The target is a transcriptional repressor from Eubacteriales.

Target sequence: MKAQYQTRQRSELLDFLKEHTGVHFTAAEIQKRLKDTGTSIGTATIYRQLEKLIDEGSVLKYVNGPGTSACFEYLPPEKQEVPEEEFHCKCARCGRLLHIECKELVEIGNHLLEHHHFLMDPRRTVFYGLCDDCQKKTNM

Starting antibody Fv, numbered sequentially along each chain: VH: QVQLVQSGAEVKKPGASVKVSCKASGYTFTSHTMNWVRQAPGQGLEWMGDIRRGDGKTQYDKKFQGRVTMTRDTSISTAYMELSRLRSDDTAVYYCARLDSGIPPVQNLDVWGQGTTVTVSS VL: DIQMTQSPSFLSASVGDRVTITCRASQGINIYLAWYQQKPEKAPKRLIYAALILESGVPSRFSGSGSGTEFTLTISSLQPEDFATYYCQQSRSKPRTFGQGTKLEIK

Predicted structure:
């Protein structure tokens, strides 16, 4: 009988992530948000539960670069175990994640495979830039 | 070595049910979704459904919805497919096949069981 | 559902021949196509995944090409062990549908 307490904690973590579909969170952000709603889970436990959810295919992990914390996102069932064809654009200023469907980016992926022998993983490919709102703020 | 070993051949009458087992070895059973595919004599391959790696949630092709049940016992690394209300056109070889979980995931079938022949005749 | 249509359904060829089998998807599947080889009374064996990539241990005479809706499996110089039935399968969406198969026989 494996730990039913971890199953409850996994369920609470998963429910939080489902409520915020399309939003990236660090483990620290998840811990804070859960604590704010009355659920206290240690950082090590959150990482262990996230690893289980990643292994199950319910959660994606994004590594943002050297010296930054990984982010996690809920993957809805309709997108599980089918190829990802949405691309992610992340605003470097406000952190907003945009999900885009773009035929030209799919074609770039096909080009990489055919001509450069590189199989691109759209789920791990993130374009960094500025969102429209942050562009409008910058003239000062 | 990764291996899927299926239960032996079955002969059934119309209206009966059959339950085929698929025992996995050589990998972490819950890290790969298990698929079921059948092949009628002289015919092509037909995807029936799958049972998801982590939580065991199932999805079936509409053709089999209501007649098929896919389950598993993770303690013995075994997947099961049960087909009910059998008809003569359910005579086929039934395969279990593992979903590729490589990076990047390509979502097709990298390891197959040897197949289980199910014959439905009066 | 995405329909997969193979052409030809049946092909007769001699050892040493160059053989081409075509697979067409009813809607775009990007590169999410696999090719399987099946010999009589045996389970299918994956040959190619991601439309272009040879599975480990598959001879270099096998090649795949295509993306989107049109795909080709080519055997550059047919060997006796290549007489089998070949299936394509799309993996872009569920159900993960197969083509009807191409039976490759000795002439």
């Amino acid at each position: 009988m494996k730990a039913q307490y971890q199953t409850r904690q996994r369920s609470e973590l998963l429910d939080f992530l489902k409520e915020h579909t399309g939003v990236h969170f660090t483990a620290a952000e998840i811990q804070k948000r859960l604590k704010d709603t009355g659920t206290s889970i240690g950082t090590a436990t959150i990482y262990r539960q996230l690893e289980k959810l990643i292994d199950e295919g319910s959660v994606l992990k994004y590594v943002n670069g050297p010296g930054t914390s990984a982010c996690f996102e809920y993957l809805p069932p309709e997108k599980q175990e089918v190829p990802e064809e949405e691309f992610h654009c992340k605003c470097a200023r406000c952190g907003r994640l945009l999900h885009i469907e773009c035929k030209e980016l799919v074609e770039i992926g096909n080009h990489l495979l055919e001509h450069h022998h590189f199989l691109m993983d759209p789920r791990r490919t993130v374009f960094y830039g500025l969102c429209d709102d942050c562009q409008k703020k910058t003239n000062m | 070595q990764v291996q899927l070993v299926q239960s032996g051949a079955e002969v059934k009458k119309p209206g009966a049910s059959v339950k085929v087992s698929c025992k996995a070895s050589g990998y972490t059973f819950t890290s790969h979704t298990m698929n079921w595919v059948r092949q009628a004599p002289g015919q092509g391959l037909e995807w029936m459904g799958d049972i998801r790696r982590g939580d065991g949630k199932t999805q079936y092709d509409k053709k089999f919805q209501g007649r098929v049940t896919m389950t598993r016992d993770t303690s013995i690394s075994t997947a099961y497919m049960e087909l009910s209300r059998l008809r003569s056109d359910d005579t086929a070889v039934y395969y279990c096949a593992r979903l590729d979980s490589g990076i990047p995931p390509v979502q097709n079938l990298d390891v197959w069981g040897q197949g289980t022949t199910v014959t439905v005749s009066s | 559902d995405i329909q997969m249509t193979q052409s030809p359904s049946f092909l007769s060829a001699s050892v040493g021949d160059r053989v081409t089998i075509t697979c067409r998807a009813s809607q775009g599947i990007n590169i999410y196509l696999a090719w399987y080889q099946q010999k009589p009374e045996k389970a299918p064996k994956r040959l190619i995944y991601a439309a272009l990539i040879l599975e480990s241990g598959v001879p270099s005479r096998f090649s795949g090409s295509g993306s989107g809706t049109e795909f080709t499996l080519t055997i550059s110089s047919l060997q006796p062990e290549d007489f089998a039935t070949y299936y394509c399968q799309q993996s872009r969406s569920k159900p993960r549908t197969f083509g009807q198969g191409t039976k490759l026989e000795i002439k």

All structures and binding outcomes here are computed predictions, not measurements.

## Variant 1: heavy-chain G54A

The binder with heavy-chain G54A should bind about as avidly as the running best, which is the starting design. In CDR-H2, Gly54 only grazes target Glu56, whereas alanine rests against target Pro77. Nearby hydrogen bonds are reshuffled, and light-chain Arg96 loses its bond to the target Glu81 backbone. Gains and losses may cancel, and the swap is dropped.

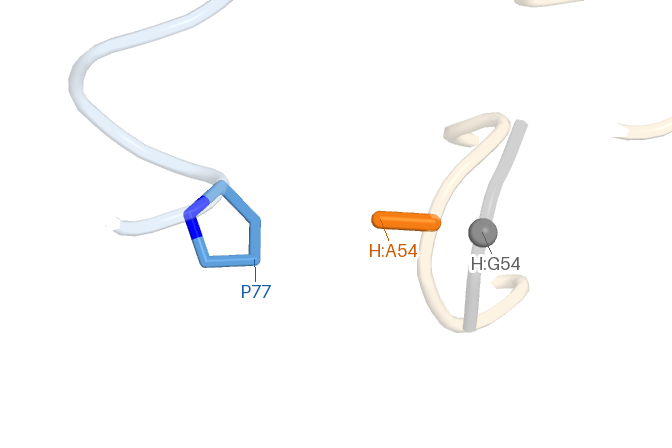
Heavy-chain G54A beside target Pro77, with the old binder laid onto the new pose, the old side chain gray, the new one orange and the target blue. These views use one predicted model apiece and draw its polar contacts as dashes; the text goes by what most predictions agree on, which may be fewer bonds.

## Variant 2: light-chain S93N

Once light-chain S93N is introduced, predicted binding is neither tighter nor weaker. Ser93 in CDR-L3 brushes target Val82, and asparagine finds no lasting partner. Neither side chain seems to contribute much, and serine stays.

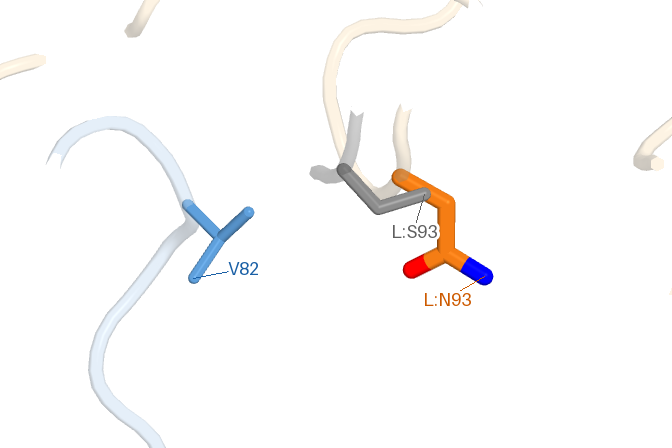
Light-chain S93N with target Val82.

## Variant 3: heavy-chain I103Q

For heavy-chain I103Q, computed binding is on par with that of the running best. Ile103 in CDR-H3 lies against target Arg124, while glutamine gives up that contact and only skims target Asp121. Hydrogen bonds gained elsewhere, including one from light-chain Asn30 to target Glu85, may compensate. Isoleucine stays.

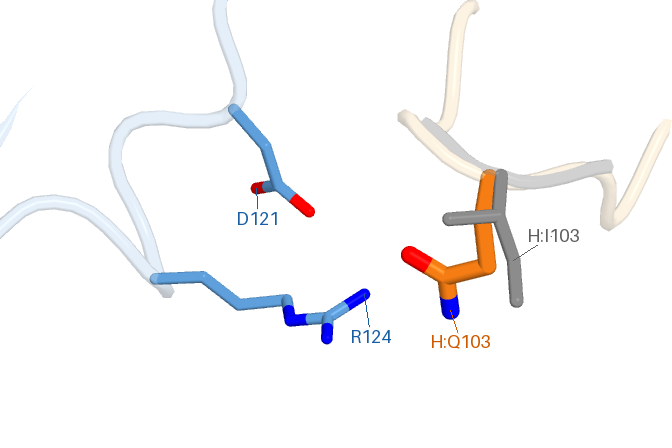
Heavy-chain I103Q with target Asp121 and Arg124.

## Variant 4: heavy-chain P105Q

The heavy-chain P105Q variant's modelled grip is no tighter or looser than before. Pro105 in CDR-H3 makes glancing contact with target Asp121 and Arg123. Glutamine reaches target Leu119 and hydrogen-bonds to the backbone of target Met120, but neighbouring heavy-chain Pro104 comes away from target Leu119 and Asp121. The loop appears to trade one hold for another, and the swap is not kept.

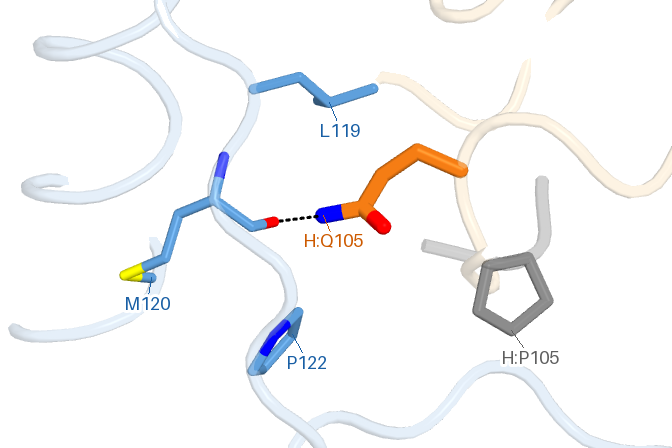
Heavy-chain P105Q with target Leu119, Met120 and Pro122, the old binder laid onto the new pose.

## Variant 5: heavy-chain I103N

All told, the heavy-chain I103N variant is predicted to bind much like the running best. Isoleucine's contact with target Arg124 fades to a faint touch on that residue and on target Asp121. Both polar amides are tolerated here, which suggests that this hydrophobic side chain is dispensable. The running best is unchanged.

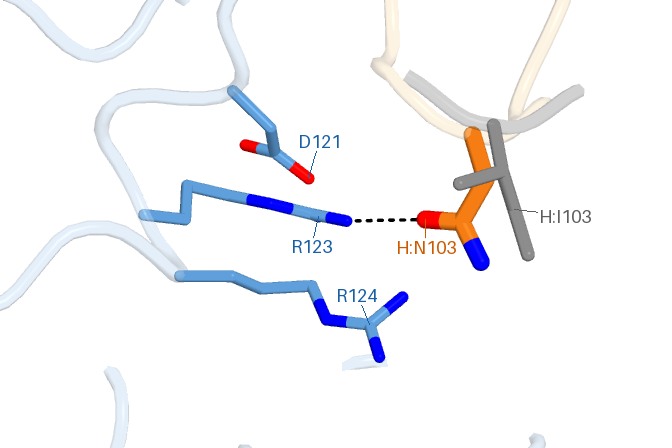
Heavy-chain I103N with target Asp121, Arg123 and Arg124.

## Variant 6: light-chain R96K

The binder with light-chain R96K is expected to bind as avidly as the running best. Arg96 in CDR-L3 hydrogen-bonds to the backbone of target Glu81, and lysine does the same. Either long, positively charged donor seems adequate. Arginine stays.

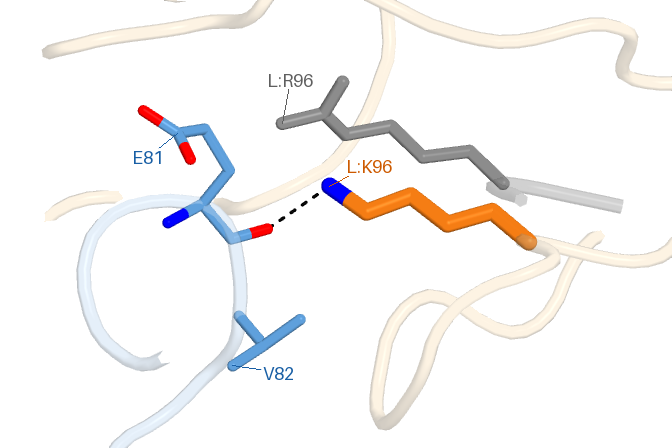
Light-chain R96K with target Glu81 and Val82.

## Variant 7: heavy-chain R52N

With heavy-chain R52N introduced, the Fv is modelled as neither a tighter nor a weaker binder. Arg52 in CDR-H2 hydrogen-bonds to target Gln80 and leans on target Glu81, and the shorter asparagine hardly reaches either. Losing these contacts at no evident cost suggests that arginine brings little net benefit here. The swap is not carried forward.

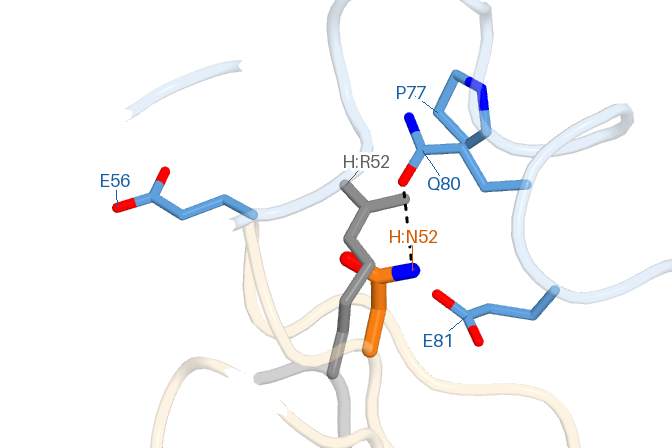
Heavy-chain R52N with target Glu56, Pro77, Gln80 and Glu81.

## Variant 8: heavy-chain R52L

For heavy-chain R52L, computed binding is stronger than that of the running best. Leucine cannot make arginine's hydrogen bond to target Gln80, but it nestles against target Pro77, Gln80 and Glu81. A nonpolar side chain plausibly suits the proline ring and the carbon stems of the other residues.

The surroundings also reorganize. Target Glu81 switches its salt bridge from light-chain Lys94 to heavy-chain Arg53 and is no longer close to the like charge of heavy-chain Asp50. Light-chain Lys94 now hydrogen-bonds to the target Gln80 backbone and meets target Val82. The gain may come from this better charge arrangement as well as from leucine's own fit. This variant becomes the running best.

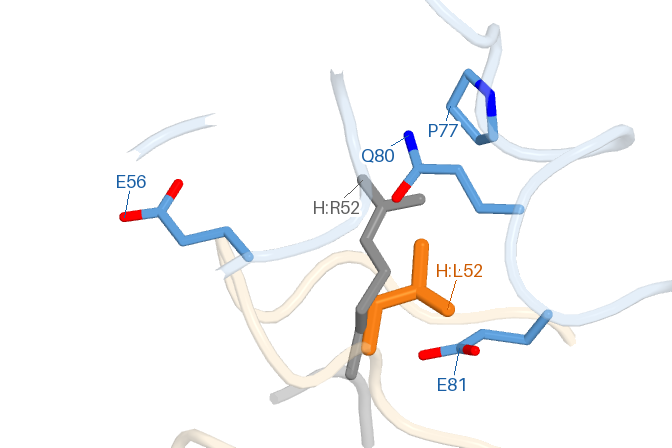
Heavy-chain R52L with target Glu56, Pro77, Gln80 and Glu81.

## Variant 9: heavy-chain R53H

The heavy-chain R53H variant's predicted grip is far looser than before. In the running best, Arg53 of CDR-H2 lies along target Glu56, hydrogen-bonds to its backbone and forms the salt bridge with target Glu81. Histidine is shorter and mostly uncharged, so it probably cannot link these acidic residues. The variant cannot be placed reliably on the target, leaving its contacts unknown, and it is discarded.

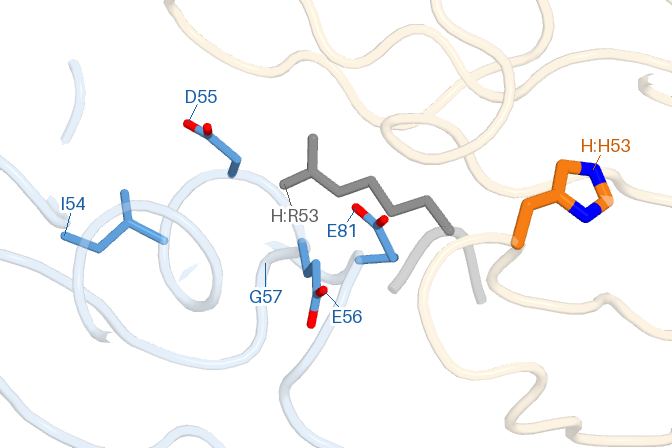
Heavy-chain R53H laid onto the earlier design's pose, with target Ile54, Asp55, Glu56, Gly57 and Glu81.

## Variant 10: heavy-chain P105Y

Overall, the heavy-chain P105Y variant is computed to bind no differently from the running best. Where proline just brushes target Asp121, tyrosine spreads over target Leu119, Met120 and Pro122. However, heavy-chain Pro104 and light-chain Ile53 lose contact with target Leu119, and light-chain Ile31 with target Leu113. As with glutamine, a larger residue here seems to gain contact at its neighbours' expense. Proline stays.

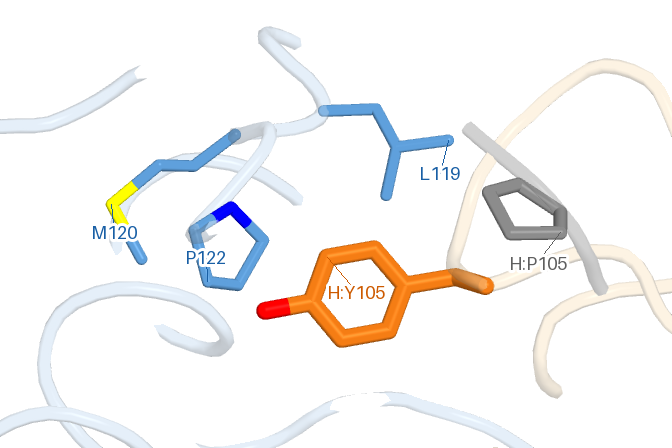
Heavy-chain P105Y with target Leu119, Met120 and Pro122, the old binder laid onto the new pose.

## Variant 11: light-chain K94D

The binder with light-chain K94D is expected to bind less avidly than the running best. Lys94 in CDR-L3 hydrogen-bonds to the target Gln80 backbone and lies against target Glu81 and Val82, while aspartate holds no stable contact. It is short, cannot donate to a backbone carbonyl, and is probably repelled by this acidic stretch of the target. The swap is dropped.

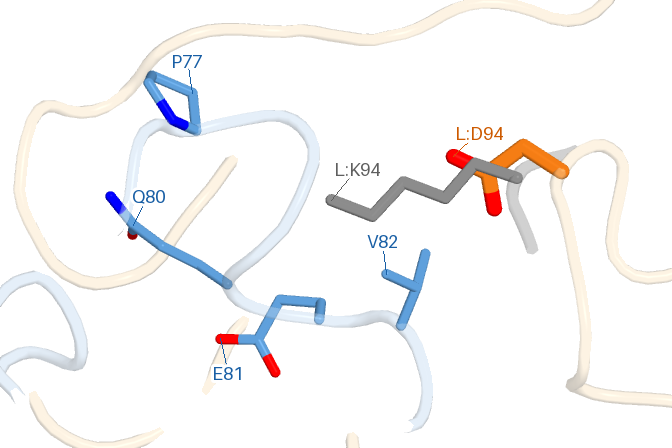
Light-chain K94D with target Pro77, Gln80, Glu81 and Val82.

## Variant 12: heavy-chain G54I

Once heavy-chain G54I is introduced, the Fv is predicted to be a much weaker binder. Glycine sits at the edge of contact with target Glu56, and isoleucine yields no trustworthy arrangement from which to read new contacts. Since small alanine is tolerated in the starting design, a bulky, branched side chain may crowd the target or strain the CDR-H2 turn. Glycine stays.

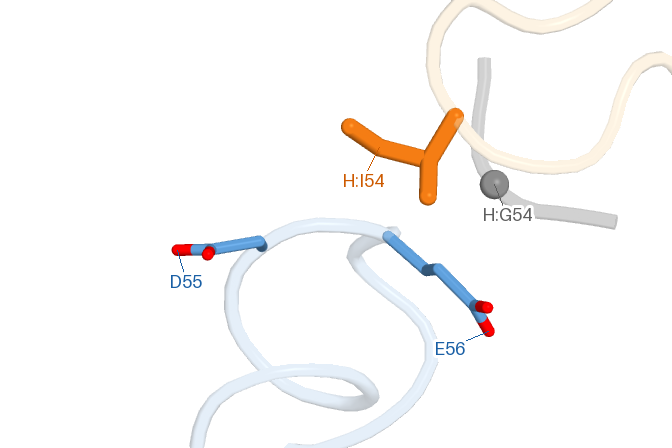
Heavy-chain G54I with target Asp55 and Glu56.

## Variant 13: heavy-chain Q107Y

For heavy-chain Q107Y, modelled binding is stronger than that of the running best. Gln107 in CDR-H3 already lies along target Glu81, Val82 and Pro83. Tyrosine keeps those contacts and adds a hydrogen bond to the backbone of target Val82. Its rigid ring likely gives this target loop a broad surface to rest on, while its hydroxyl suits an exposed backbone. Light-chain Ile53 loses contact with target Leu119, apparently at little cost. The swap joins heavy-chain R52L in the running best.

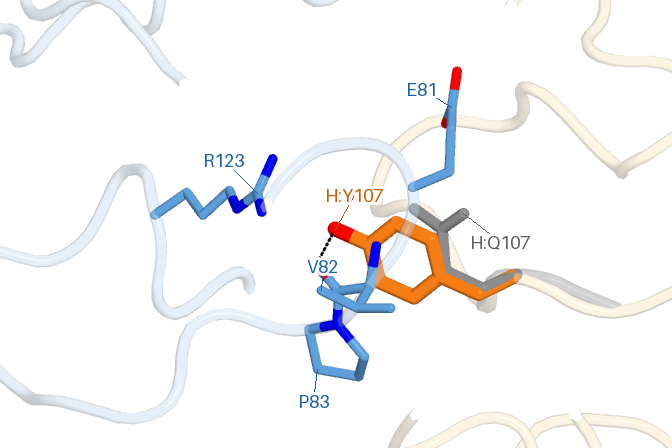
Heavy-chain Q107Y with target Glu81, Val82, Pro83 and Arg123.

## Variant 14: light-chain L52R

The light-chain L52R variant's computed grip is about the same as before. Leu52 in CDR-L2 rests on Leu113 and Glu114 of a target helix, and arginine covers the same residues. No salt bridge forms with the glutamate, which may be why the added charge brings no advantage. Leucine stays.

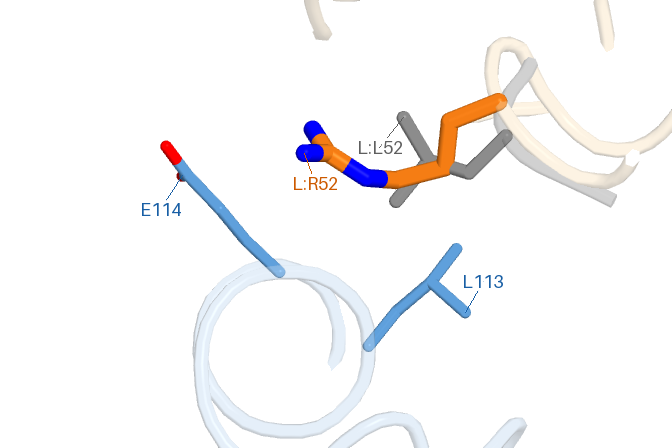
Light-chain L52R with target Leu113 and Glu114.

## Variant 15: heavy-chain R53T

All told, the heavy-chain R53T variant is predicted to bind far more weakly. In the running best, Arg53 hydrogen-bonds to the target Asp55 backbone, lies against target Glu56 and pairs with target Glu81. Threonine maintains none of this. Heavy-chain Leu52 also leaves target Pro77 and Gln80, and heavy-chain Asp55 ends up beside the like-charged target Glu56. Together with the histidine result, this suggests that arginine's reach and charge anchor the whole CDR-H2 loop. The swap is discarded.

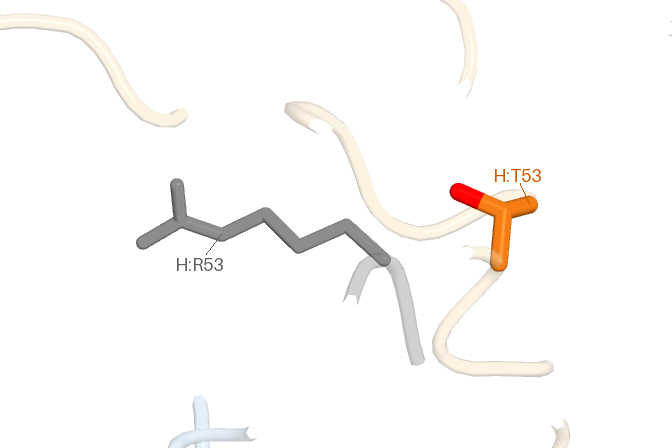
Heavy-chain R53T with the old binder laid onto the new pose and no target residue near enough to draw.

## Variant 16: heavy-chain G54K

The binder with heavy-chain G54K is expected to bind less avidly than the running best. Lysine settles against target Glu56, which glycine scarcely meets, but it forms no salt bridge, and heavy-chain Arg53 loses its hydrogen bond to the target Asp55 backbone. A large side chain here again seems to disturb the loop, even when its charge complements the target. Glycine stays.

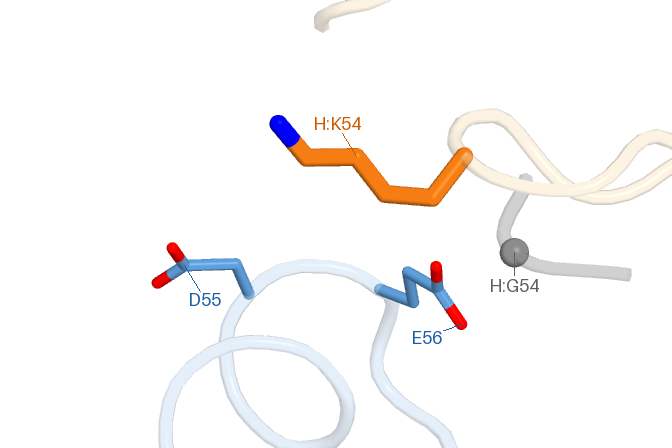
Heavy-chain G54K with target Asp55 and Glu56.

## Variant 17: light-chain K94R

Once light-chain K94R is introduced, the Fv is predicted to be a tighter binder. Arginine preserves lysine's hydrogen bond to the target Gln80 backbone and its contact with target Val82, and adds a bond to the backbone of target Glu78. Its broad guanidinium group can donate to separate carbonyls at once, which probably explains the gain and fits the loss seen with aspartate. The swap enters the running best.

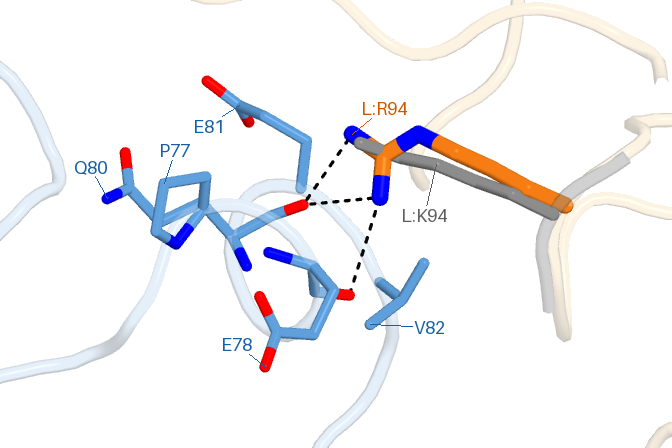
Light-chain K94R with target Pro77, Glu78, Gln80, Glu81 and Val82.

## The resulting design

The best design overall carries heavy-chain R52L/Q107Y and light-chain K94R. Its predicted binding is far better than that of the starting design, though confidence in the modelled interface is only moderate.

Final sequence: VH: QVQLVQSGAEVKKPGASVKVSCKASGYTFTSHTMNWVRQAPGQGLEWMGDILRGDGKTQYDKKFQGRVTMTRDTSISTAYMELSRLRSDDTAVYYCARLDSGIPPVYNLDVWGQGTTVTVSS VL: DIQMTQSPSFLSASVGDRVTITCRASQGINIYLAWYQQKPEKAPKRLIYAALILESGVPSRFSGSGSGTEFTLTISSLQPEDFATYYCQQSRSRPRTFGQGTKLEIK

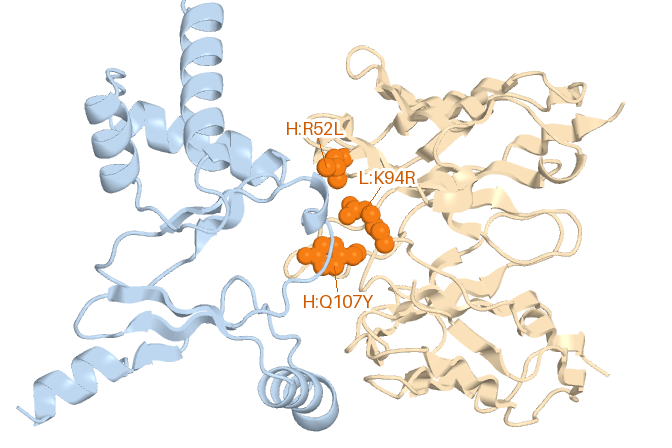
The whole final complex, with the target pale blue, the binder pale orange and the side chains that differ from the start as orange spheres.

## What this target wants

The predictions favor a binder built around the target stretch from Pro77 to Pro83, with Glu81 at its centre. They favor arginine at heavy-chain 53 to pair with that glutamate and reach the backbone around target Glu56, and nonpolar leucine at heavy-chain 52 to cover target Pro77 and Gln80. The exposed target backbone is best met by tyrosine at heavy-chain 107, arginine at light-chain 94, and either arginine or lysine at light-chain 96.

Other modelled contacts support this core, although no swap tests them: heavy-chain Thr33 and Leu99 at target Glu81, light-chain Tyr32 at target Pro83, and light-chain Arg92 in a salt bridge with target Glu85. Heavy-chain 103 and 105 and light-chain 52 and 93 accept the swaps tried without benefit.

The predictions disfavor shorter, uncharged residues at heavy-chain 53, large side chains at heavy-chain 54 and a negative charge at light-chain 94. They tend to favor new contacts that reinforce the hold around target Glu81 while leaving heavy-chain Arg53 engaged.